# Editing a nanobody against RNA pyrophosphohydrolase

The target is RNA pyrophosphohydrolase from Pseudomonadota, an enzyme that removes phosphates from the 5′ end of RNA.

Target sequence: MRTRPAARILVLNPEDRILLFRYTFNDGPLAGQDYWATPGGGVEKDESFEQAAQRELLEETGLVHDIGREIGQHAPVFQIPSGEFVKADERYFMIRTPSNTICQDRLSSLEKIYLNQHHWWSQAELLSTTETIFPEKLMELLEPFLEA

Starting nanobody: QVQLVESGGGSVQAGGSLRLSCAASGTILSDYIFGWFRQAPGKEREGVAALNAFNGKAYYADSVKGRFTVSLDNAKNTVYLQMNSLKPEDTALYYCAAKLIIPFGGWGLSGMDYWGQGTQVTVSA

The two are predicted to dock like this:
């Protein structure tokens, strides 16, 4: 089974809300999928997970921030269009930003087609939502960083 | 193992056409989003076109829209970039890249899994 490395970032605001992006697909092998996911993406050749996290954070949010150390892992298995199973090796990082302001000017035209919404989710919203949220263990990853 | 090999670069006068090829081996096209990138001397690499090889949907940077066309040939396991009405500013090293079609894969032209070596395109005035 092939492994695909990826870096994801938990971005918290001062109110302990987490930034998620909404992805919607009208056609292709992912057609009908509609979900929210953390910022992040694949690790490029000769890039560390930390470098990928920093690059994806900048590209998707405009934020420049020390990425810190890995705070968690998630390894979901996906079936790609040919029927092959691929394991995503996802490494998670966390940052806190002082405001809700993001800038997506660095996204390509193609990325903007799929990544069309963002929202700062409260803990209460995450617990009550019927929408699909990824990673599915998001609350487990967040819990150490939320104030009691 | 997945390999991408570009070909078809060369020199052409402004207004001319070239077709770049990206031959893929070790895989099938329909598992991937393919991207074409270019890098001129002293500039950052930029994405110019993308092709979802599963559904055939293509996307273009504004600078090339209407002039460049992506396509594929499954029998030859090859992706193409047809470049028409070439301008001196299109001069660059052109790369083919591929990314697996999976959820959370980083959508668009970021986070490419495989890269070719590049092929030079030179457009003279």

The site on the target includes a hydrophobic patch (Phe25, Tyr35, Phe78, Ile80, Val86, Phe134), a basic stretch (Arg2, Arg4, Arg8), a run of glycines (Gly40 to Gly42) and a largely acidic helix (Glu56, Glu59, Glu60). The nanobody meets it mainly through CDR3, its third binding loop. Numbering is sequential along each chain and follows no antibody scheme.

All structures and outcomes here are computed predictions, and real binding may differ. Each trial is compared with the running best, initially the starting nanobody, and edits are carried forward only where stated.

## Trial 1: F54I and G106S

Binder Phe54, in CDR2, rests against target Gly28, Pro29 and Pro81, while CDR3 Gly106 has no steady partner. Introduced into the binder, F54I and G106S give a predicted affinity that is severely compromised. The variant cannot be placed reliably on the target, so contacts offer no explanation.

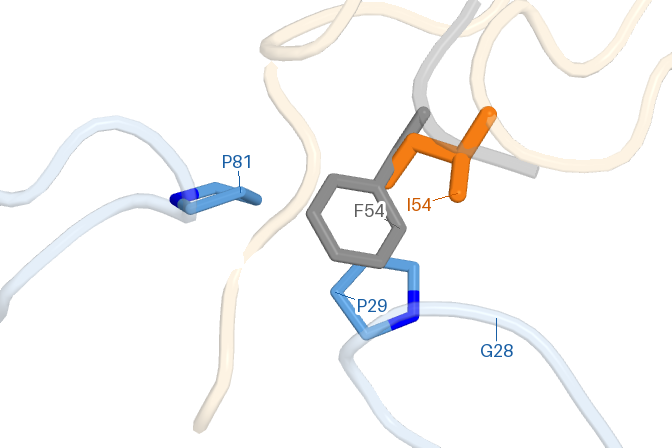
F54I beside target Gly28, Pro29 and Pro81, with the old side chain gray, the new one orange and target residues blue. Here and below, any dashes link polar atoms that lie close in one sampled model; some don't hold up in repeat predictions, and the text doesn't count them.

## Trial 2: D31E and N55S

CDR1 Asp31 touches target Ile80 and hydrogen-bonds to Ser82, close to the like-charged Glu84. CDR2 Asn55 meets target Gly28. Variant D31E/N55S is predicted to be strongly affinity-lowering. No dependable binding mode emerges. The longer glutamate may misplace the bonds to Ser82, though either edit could be responsible.

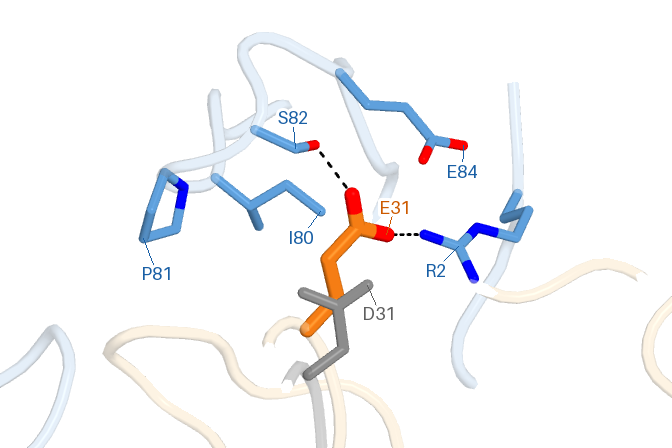
D31E with target Ile80, Ser82 and Glu84.

## Trial 3: N55R and L100M

Binder Asn55 lies against target Gly28, and CDR3 Leu100 against target Arg2, Arg4 and Val86. Taken together, N55R and L100M appear to disfavor modelled binding. Both bring longer, more flexible side chains, but the complex is too uncertain to show whether that matters.

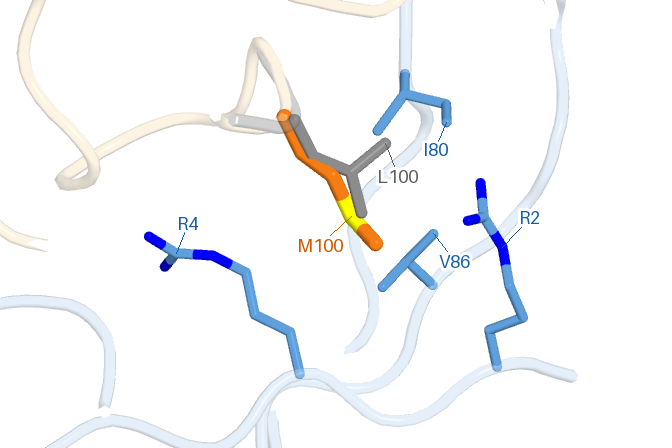
L100M with target Arg2, Arg4, Ile80 and Val86.

## Trial 4: F54L and D113W

Binder Phe54 contacts target Gly28, Pro29 and Pro81, and CDR3 Asp113 forms a salt bridge with target Arg4. F54L and D113W are evaluated for their effect on binding, and the computed call is highly unfavorable. The new contacts are unresolved, although tryptophan cannot supply the charge that paired with Arg4.

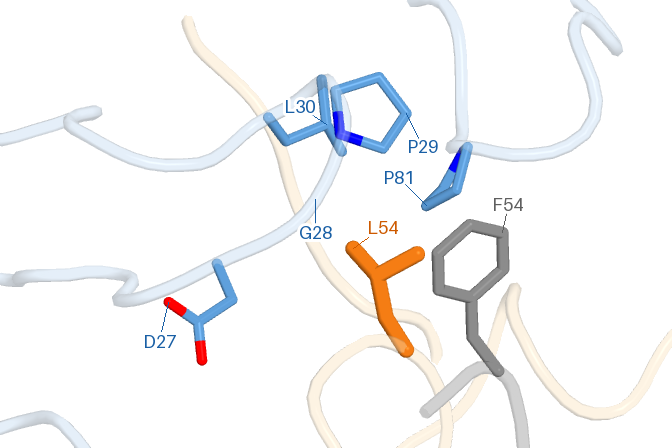
F54L with target Asp27 to Leu30 and Pro81.

## Trial 5: I102M and F104G

In CDR3, Ile102 touches target Arg4 and Phe78. Binder Phe104 sits among target Tyr35, Phe78 and Phe134, its backbone hydrogen-bonded to Arg8. With I102M and F104G introduced, predicted affinity improves, and both edits enter the running best.

Met102 keeps the old contacts and also reaches target Val86 and Ala88. Gly104 gives up the aromatic packing but retains the backbone bond, while binder Pro103 gains target Phe25. Methionine's reach and glycine's flexibility may let the loop settle more closely, but their contributions cannot be separated.

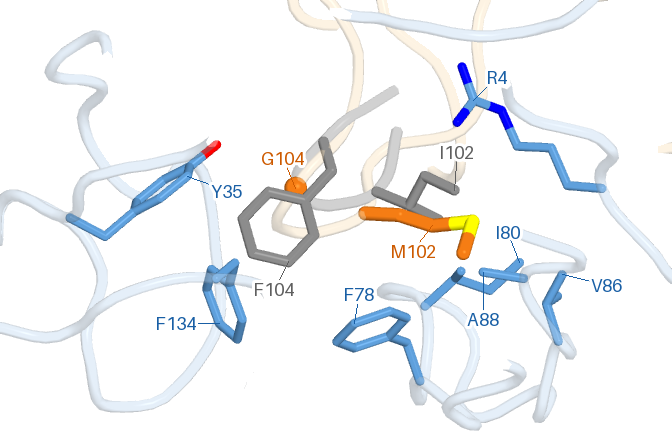
F104G and I102M with target Arg4, Tyr35, Phe78, Val86 and Phe134.

## Trial 6: G108L and S110N

CDR3 Gly108 grazes target Tyr114, and binder Ser110 hydrogen-bonds to target Arg55, Glu56 and Glu59. Variant G108L/S110N is classed as affinity-lowering in the prediction. Leu108 gains packing with target Ile113 and Tyr114, while Asn110 bonds to Glu56 and Glu60. The added packing may not repay the disturbance to serine's network.

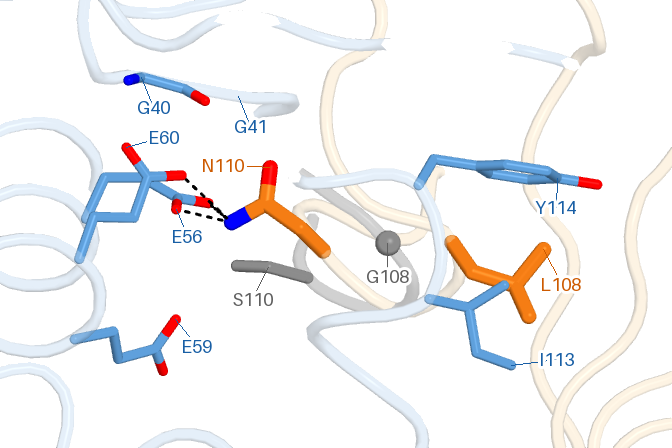
S110N and G108L with target Glu56, Glu59, Glu60, Ile113 and Tyr114.

## Trial 7: P103I and G106L

Binder Pro103 nestles against target Phe25, Phe78 and Phe134, while binder Gly106 brushes target Arg8, Tyr23, Gly40 and Gly41. As a pair, P103I and G106L are expected to disfavor binding greatly. The nanobody shifts, with Ile103 moving to target Gln79 and Ile80 and Leu106 making only slight contact. The loop probably cannot fit these side chains in its earlier position.

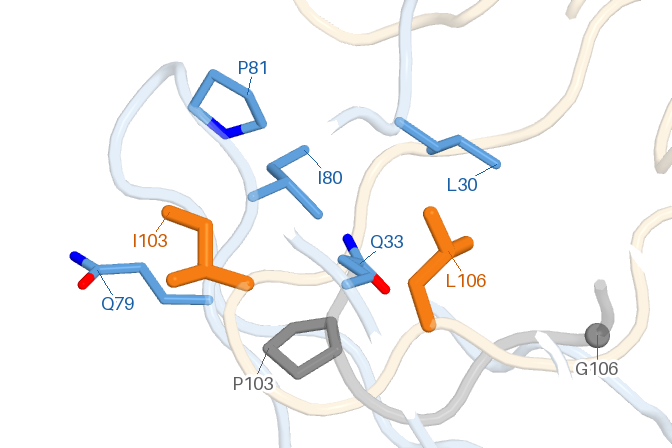
P103I and G106L near target Gln79, Ile80 and Pro81, with the old binder laid onto the new pose.

## Trial 8: I101L and W107R

In CDR3, Ile101 contacts target Asp27 and Pro81, and Trp107 lies against target Tyr23 and Tyr114. For I101L with W107R, the computed call on binding is favorable, and both edits join the running best.

Leu101 meets target Asn26 and Pro81, and Arg107 touches target Tyr23 and Glu60. Binder Pro103 adds contact with target Tyr35 and a backbone hydrogen bond to Arg4. A positive charge plausibly suits the acidic helix, although no salt bridge appears and the leucine may also contribute.

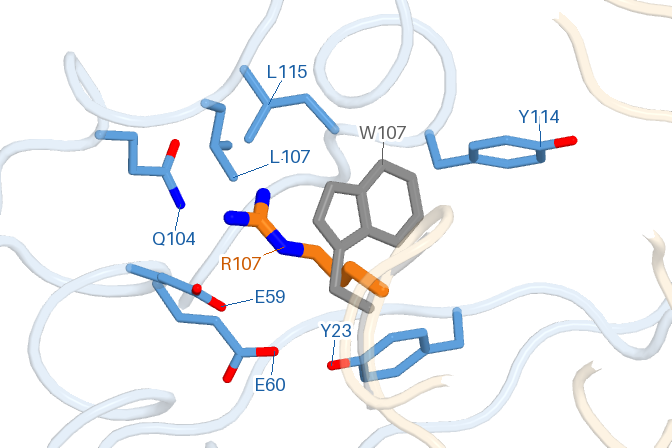
W107R with target Tyr23, Glu59, Glu60 and Tyr114.

## Trial 9: G108S and S110D

Binder Gly108 skims target Tyr114, while binder Ser110 bonds to target Arg55, Glu56 and Glu59. Introducing G108S and S110D sharply reduces expected affinity. Ser108 packs against that tyrosine, but Asp110 loses the hydrogen bonds and lies near target Glu59 and Glu111. Charge repulsion is a likely cost.

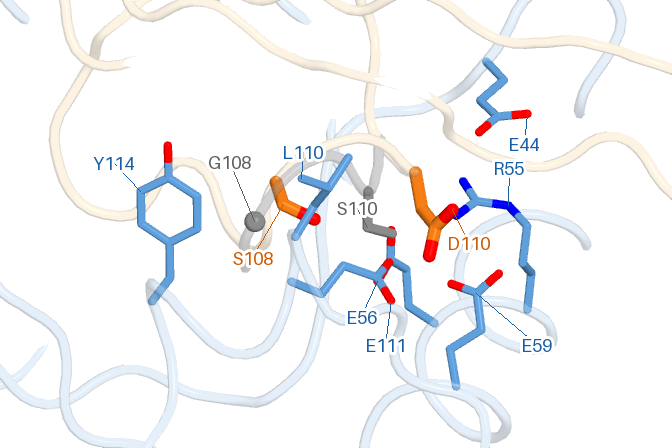
S110D and G108S with target Arg55, Glu56, Glu59, Glu111 and Tyr114.

## Trial 10: P103A and D113S

Binder Pro103 contacts target Phe25, Tyr35, Phe78 and Phe134, and binder Asp113 pairs with target Arg4. Variant P103A/D113S is modelled as strongly affinity-lowering. Ala103 keeps most of proline's partners but loses Phe134, and Ser113 only grazes target Val43. The missing salt bridge and thinner packing may both count.

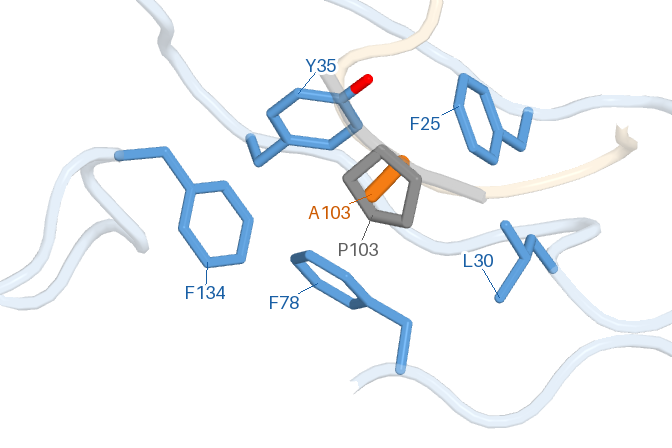
P103A with target Phe25, Tyr35, Phe78 and Phe134.

## Trial 11: Y59W and Y114L

CDR2 Tyr59 leans on target Ile113 and Tyr114. The binder's own Tyr114, in CDR3, hydrogen-bonds to target Arg2. Together, Y59W and Y114L appear to weigh heavily against predicted binding.

The nanobody moves, leaving Trp59 with only target Ile113 and Leu114 with no steady partner. Binder Arg107 also approaches the like-charged target Arg4. The larger ring or the lost hydrogen bond could drive this rearrangement.

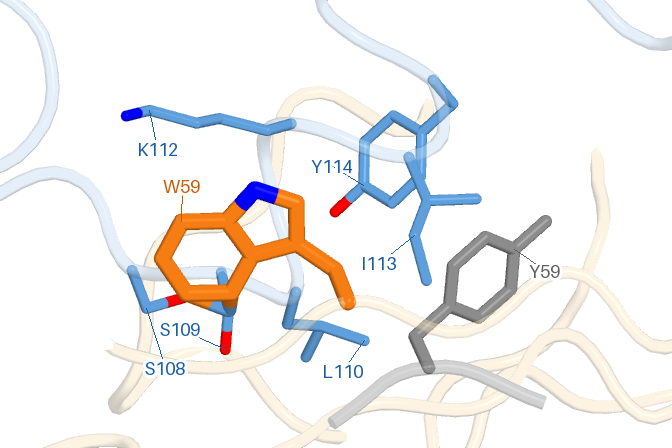
Y59W with target Leu110, Ile113 and Tyr114.

## Trial 12: P103F and D113N

Binder Pro103 occupies the target's aromatic cluster, and binder Asp113 offsets the charge of target Arg4. P103F and D113N receive a highly unfavorable binding prediction. No reliable arrangement is found, so crowding by phenylalanine and loss of the negative charge remain conjectures.

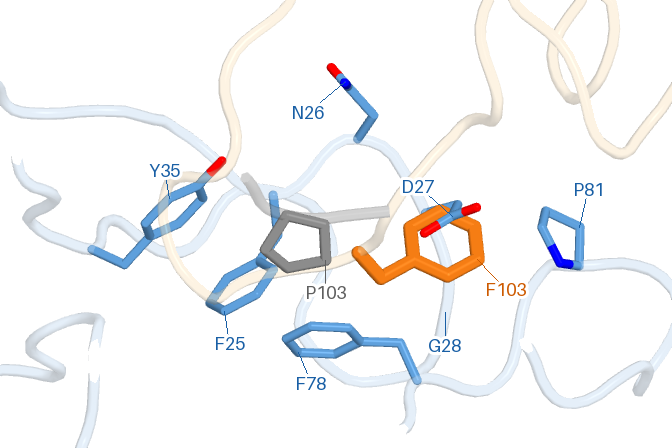
P103F near target Phe25, Tyr35 and Phe78, with the variant laid onto the earlier design's pose.

## Trial 13: P103R and G108A

Binder Pro103 touches four aromatic rings of the target, whereas binder Gly108 scarcely reaches target Tyr114. Placed in the binder, P103R and G108A give a much poorer computed affinity.

Arg103 keeps only target Phe78 and Phe134 and loses the backbone bond to Arg4, while Ala108 brushes target Leu110. Binder Arg107 gains salt bridges to target Glu56 and Glu59, but these apparently cannot compensate for the altered fit.

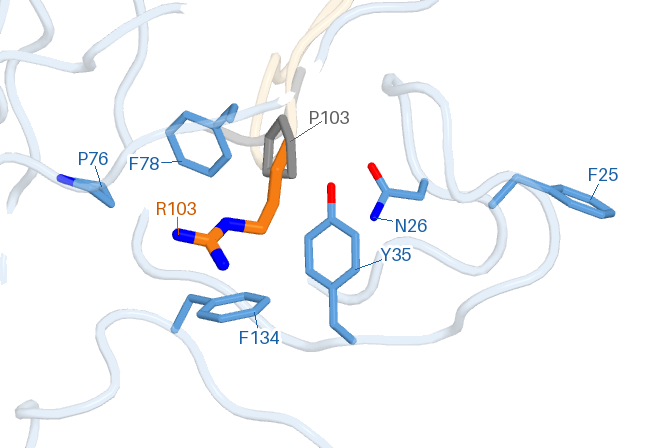
P103R with target Phe25, Tyr35, Phe78 and Phe134.

## Trial 14: M102D and S110G

In the running best, Met102 spans target Arg4, Phe78, Ile80 and Val86, and Ser110 bonds to the target's acidic helix. Variant M102D/S110G is predicted to be affinity-lowering. Asp102 forms a salt bridge with Arg4 but loses Ile80 and Val86, and Gly110 makes only faint contacts. One ion pair seems a poor exchange for nonpolar packing and serine's hydrogen bonds.

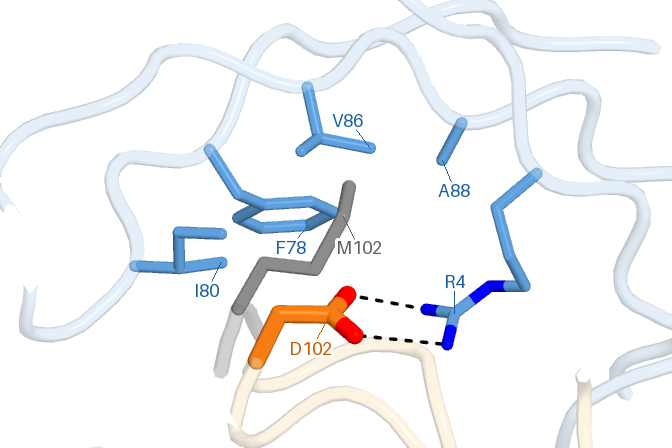
M102D with target Arg4, Phe78, Ile80 and Val86.

## Trial 15: F54I and S110G

Binder Phe54 now rests on target Asp27 and Pro81, and binder Ser110 engages target Arg55, Glu56 and Glu59. In combination, F54I and S110G appear to disfavor modelled binding severely. The variant has no trustworthy placement. Each edit has also accompanied an earlier decline, which suggests, without isolating either, that the ring and the hydroxyl matter.

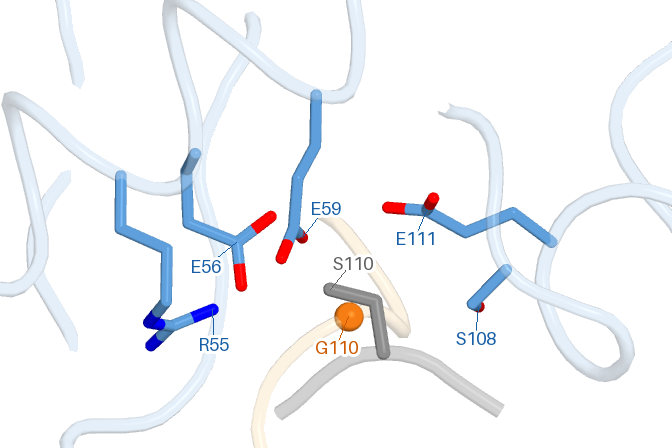
S110G with target Arg55, Glu56 and Glu59.

## Trial 16: G108R and L109E

Binder Gly108 lightly touches target Tyr114, and its neighbor Leu109 meets target Leu110. G108R and L109E are assessed for binding, and the computed verdict is very unfavorable.

In a shifted complex, Arg108 forms a salt bridge with target Glu60, and Glu109 with target Arg4 and Arg8. However, binder Met102 loses target Ile80, and binder Pro103 loses target Tyr35 and its bond to Arg4. The new charges may pull CDR3 out of register.

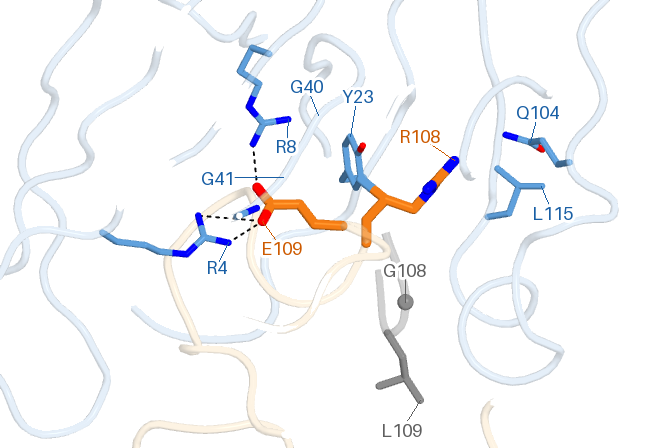
L109E and G108R near target Arg4, Arg8, Tyr23 and Leu115, with the old binder laid onto the new pose.

## Trial 17: Y32F and G111A

CDR1 Tyr32 hydrogen-bonds to target Arg2, and the backbone of CDR3 Gly111 to target Glu44. Once introduced, Y32F and G111A leave predicted affinity badly compromised. Both bonds disappear, with Phe32 hardly reaching Arg2 and Ala111 lying against target Gly41 and Gly42. Removing a hydroxyl and adding a methyl seem enough to upset closely fitted polar contacts.

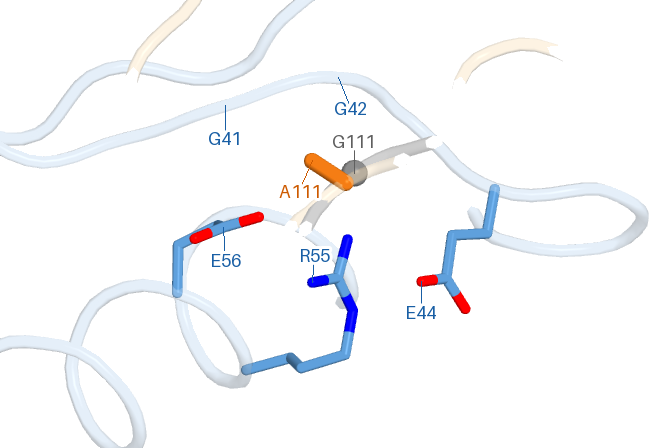
G111A with target Gly41, Gly42 and Glu44.

## The design carrying I101L, I102M, F104G and W107R

The overall best combines the edits of trials 5 and 8. It is predicted to bind far better than the start, with moderate confidence in the modelled interface.

Final sequence: QVQLVESGGGSVQAGGSLRLSCAASGTILSDYIFGWFRQAPGKEREGVAALNAFNGKAYYADSVKGRFTVSLDNAKNTVYLQMNSLKPEDTALYYCAAKLLMPGGGRGLSGMDYWGQGTQVTVSA

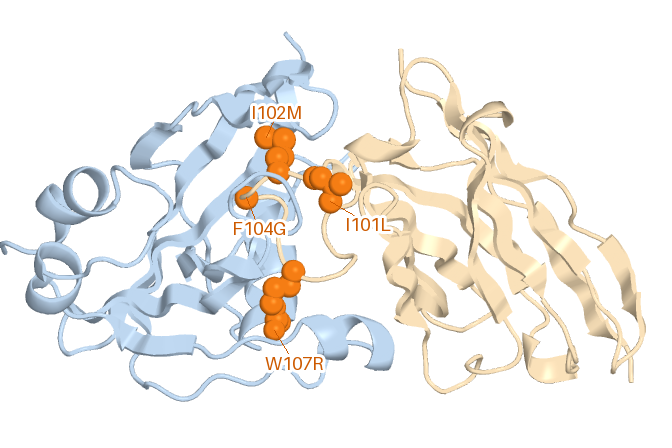
The whole final complex, with the target pale blue, the binder pale orange and side chains that differ from the start as orange spheres.

## What this target wants from a binder

Because all edits come in pairs, preferences at single positions are inferences. The predictions favor a CDR3 that lays nonpolar side chains along the target's hydrophobic patch: leucine at 101 on its edge, a long, flexible methionine at 102 and proline at 103 among the aromatic rings. Alongside that methionine, glycine suffices at 104, bonding through its backbone.

On the polar surfaces, the predictions favor binder Arg107 and a small hydroxyl at 110 facing the acidic helix, with binder Asp113 paired to target Arg4. They also favor keeping binder Tyr32 and Tyr114 for target Arg2, binder Asp31 for target Ser82, and the ring of binder Phe54 against target Pro81.

The changes to avoid in the binder, by these predictions, are enlarging glycines 106, 108 and 111, replacing Pro103, removing the charge at 113 and placing an acid at 110. New salt bridges are not expected to help when they cost CDR3 its hydrophobic fit.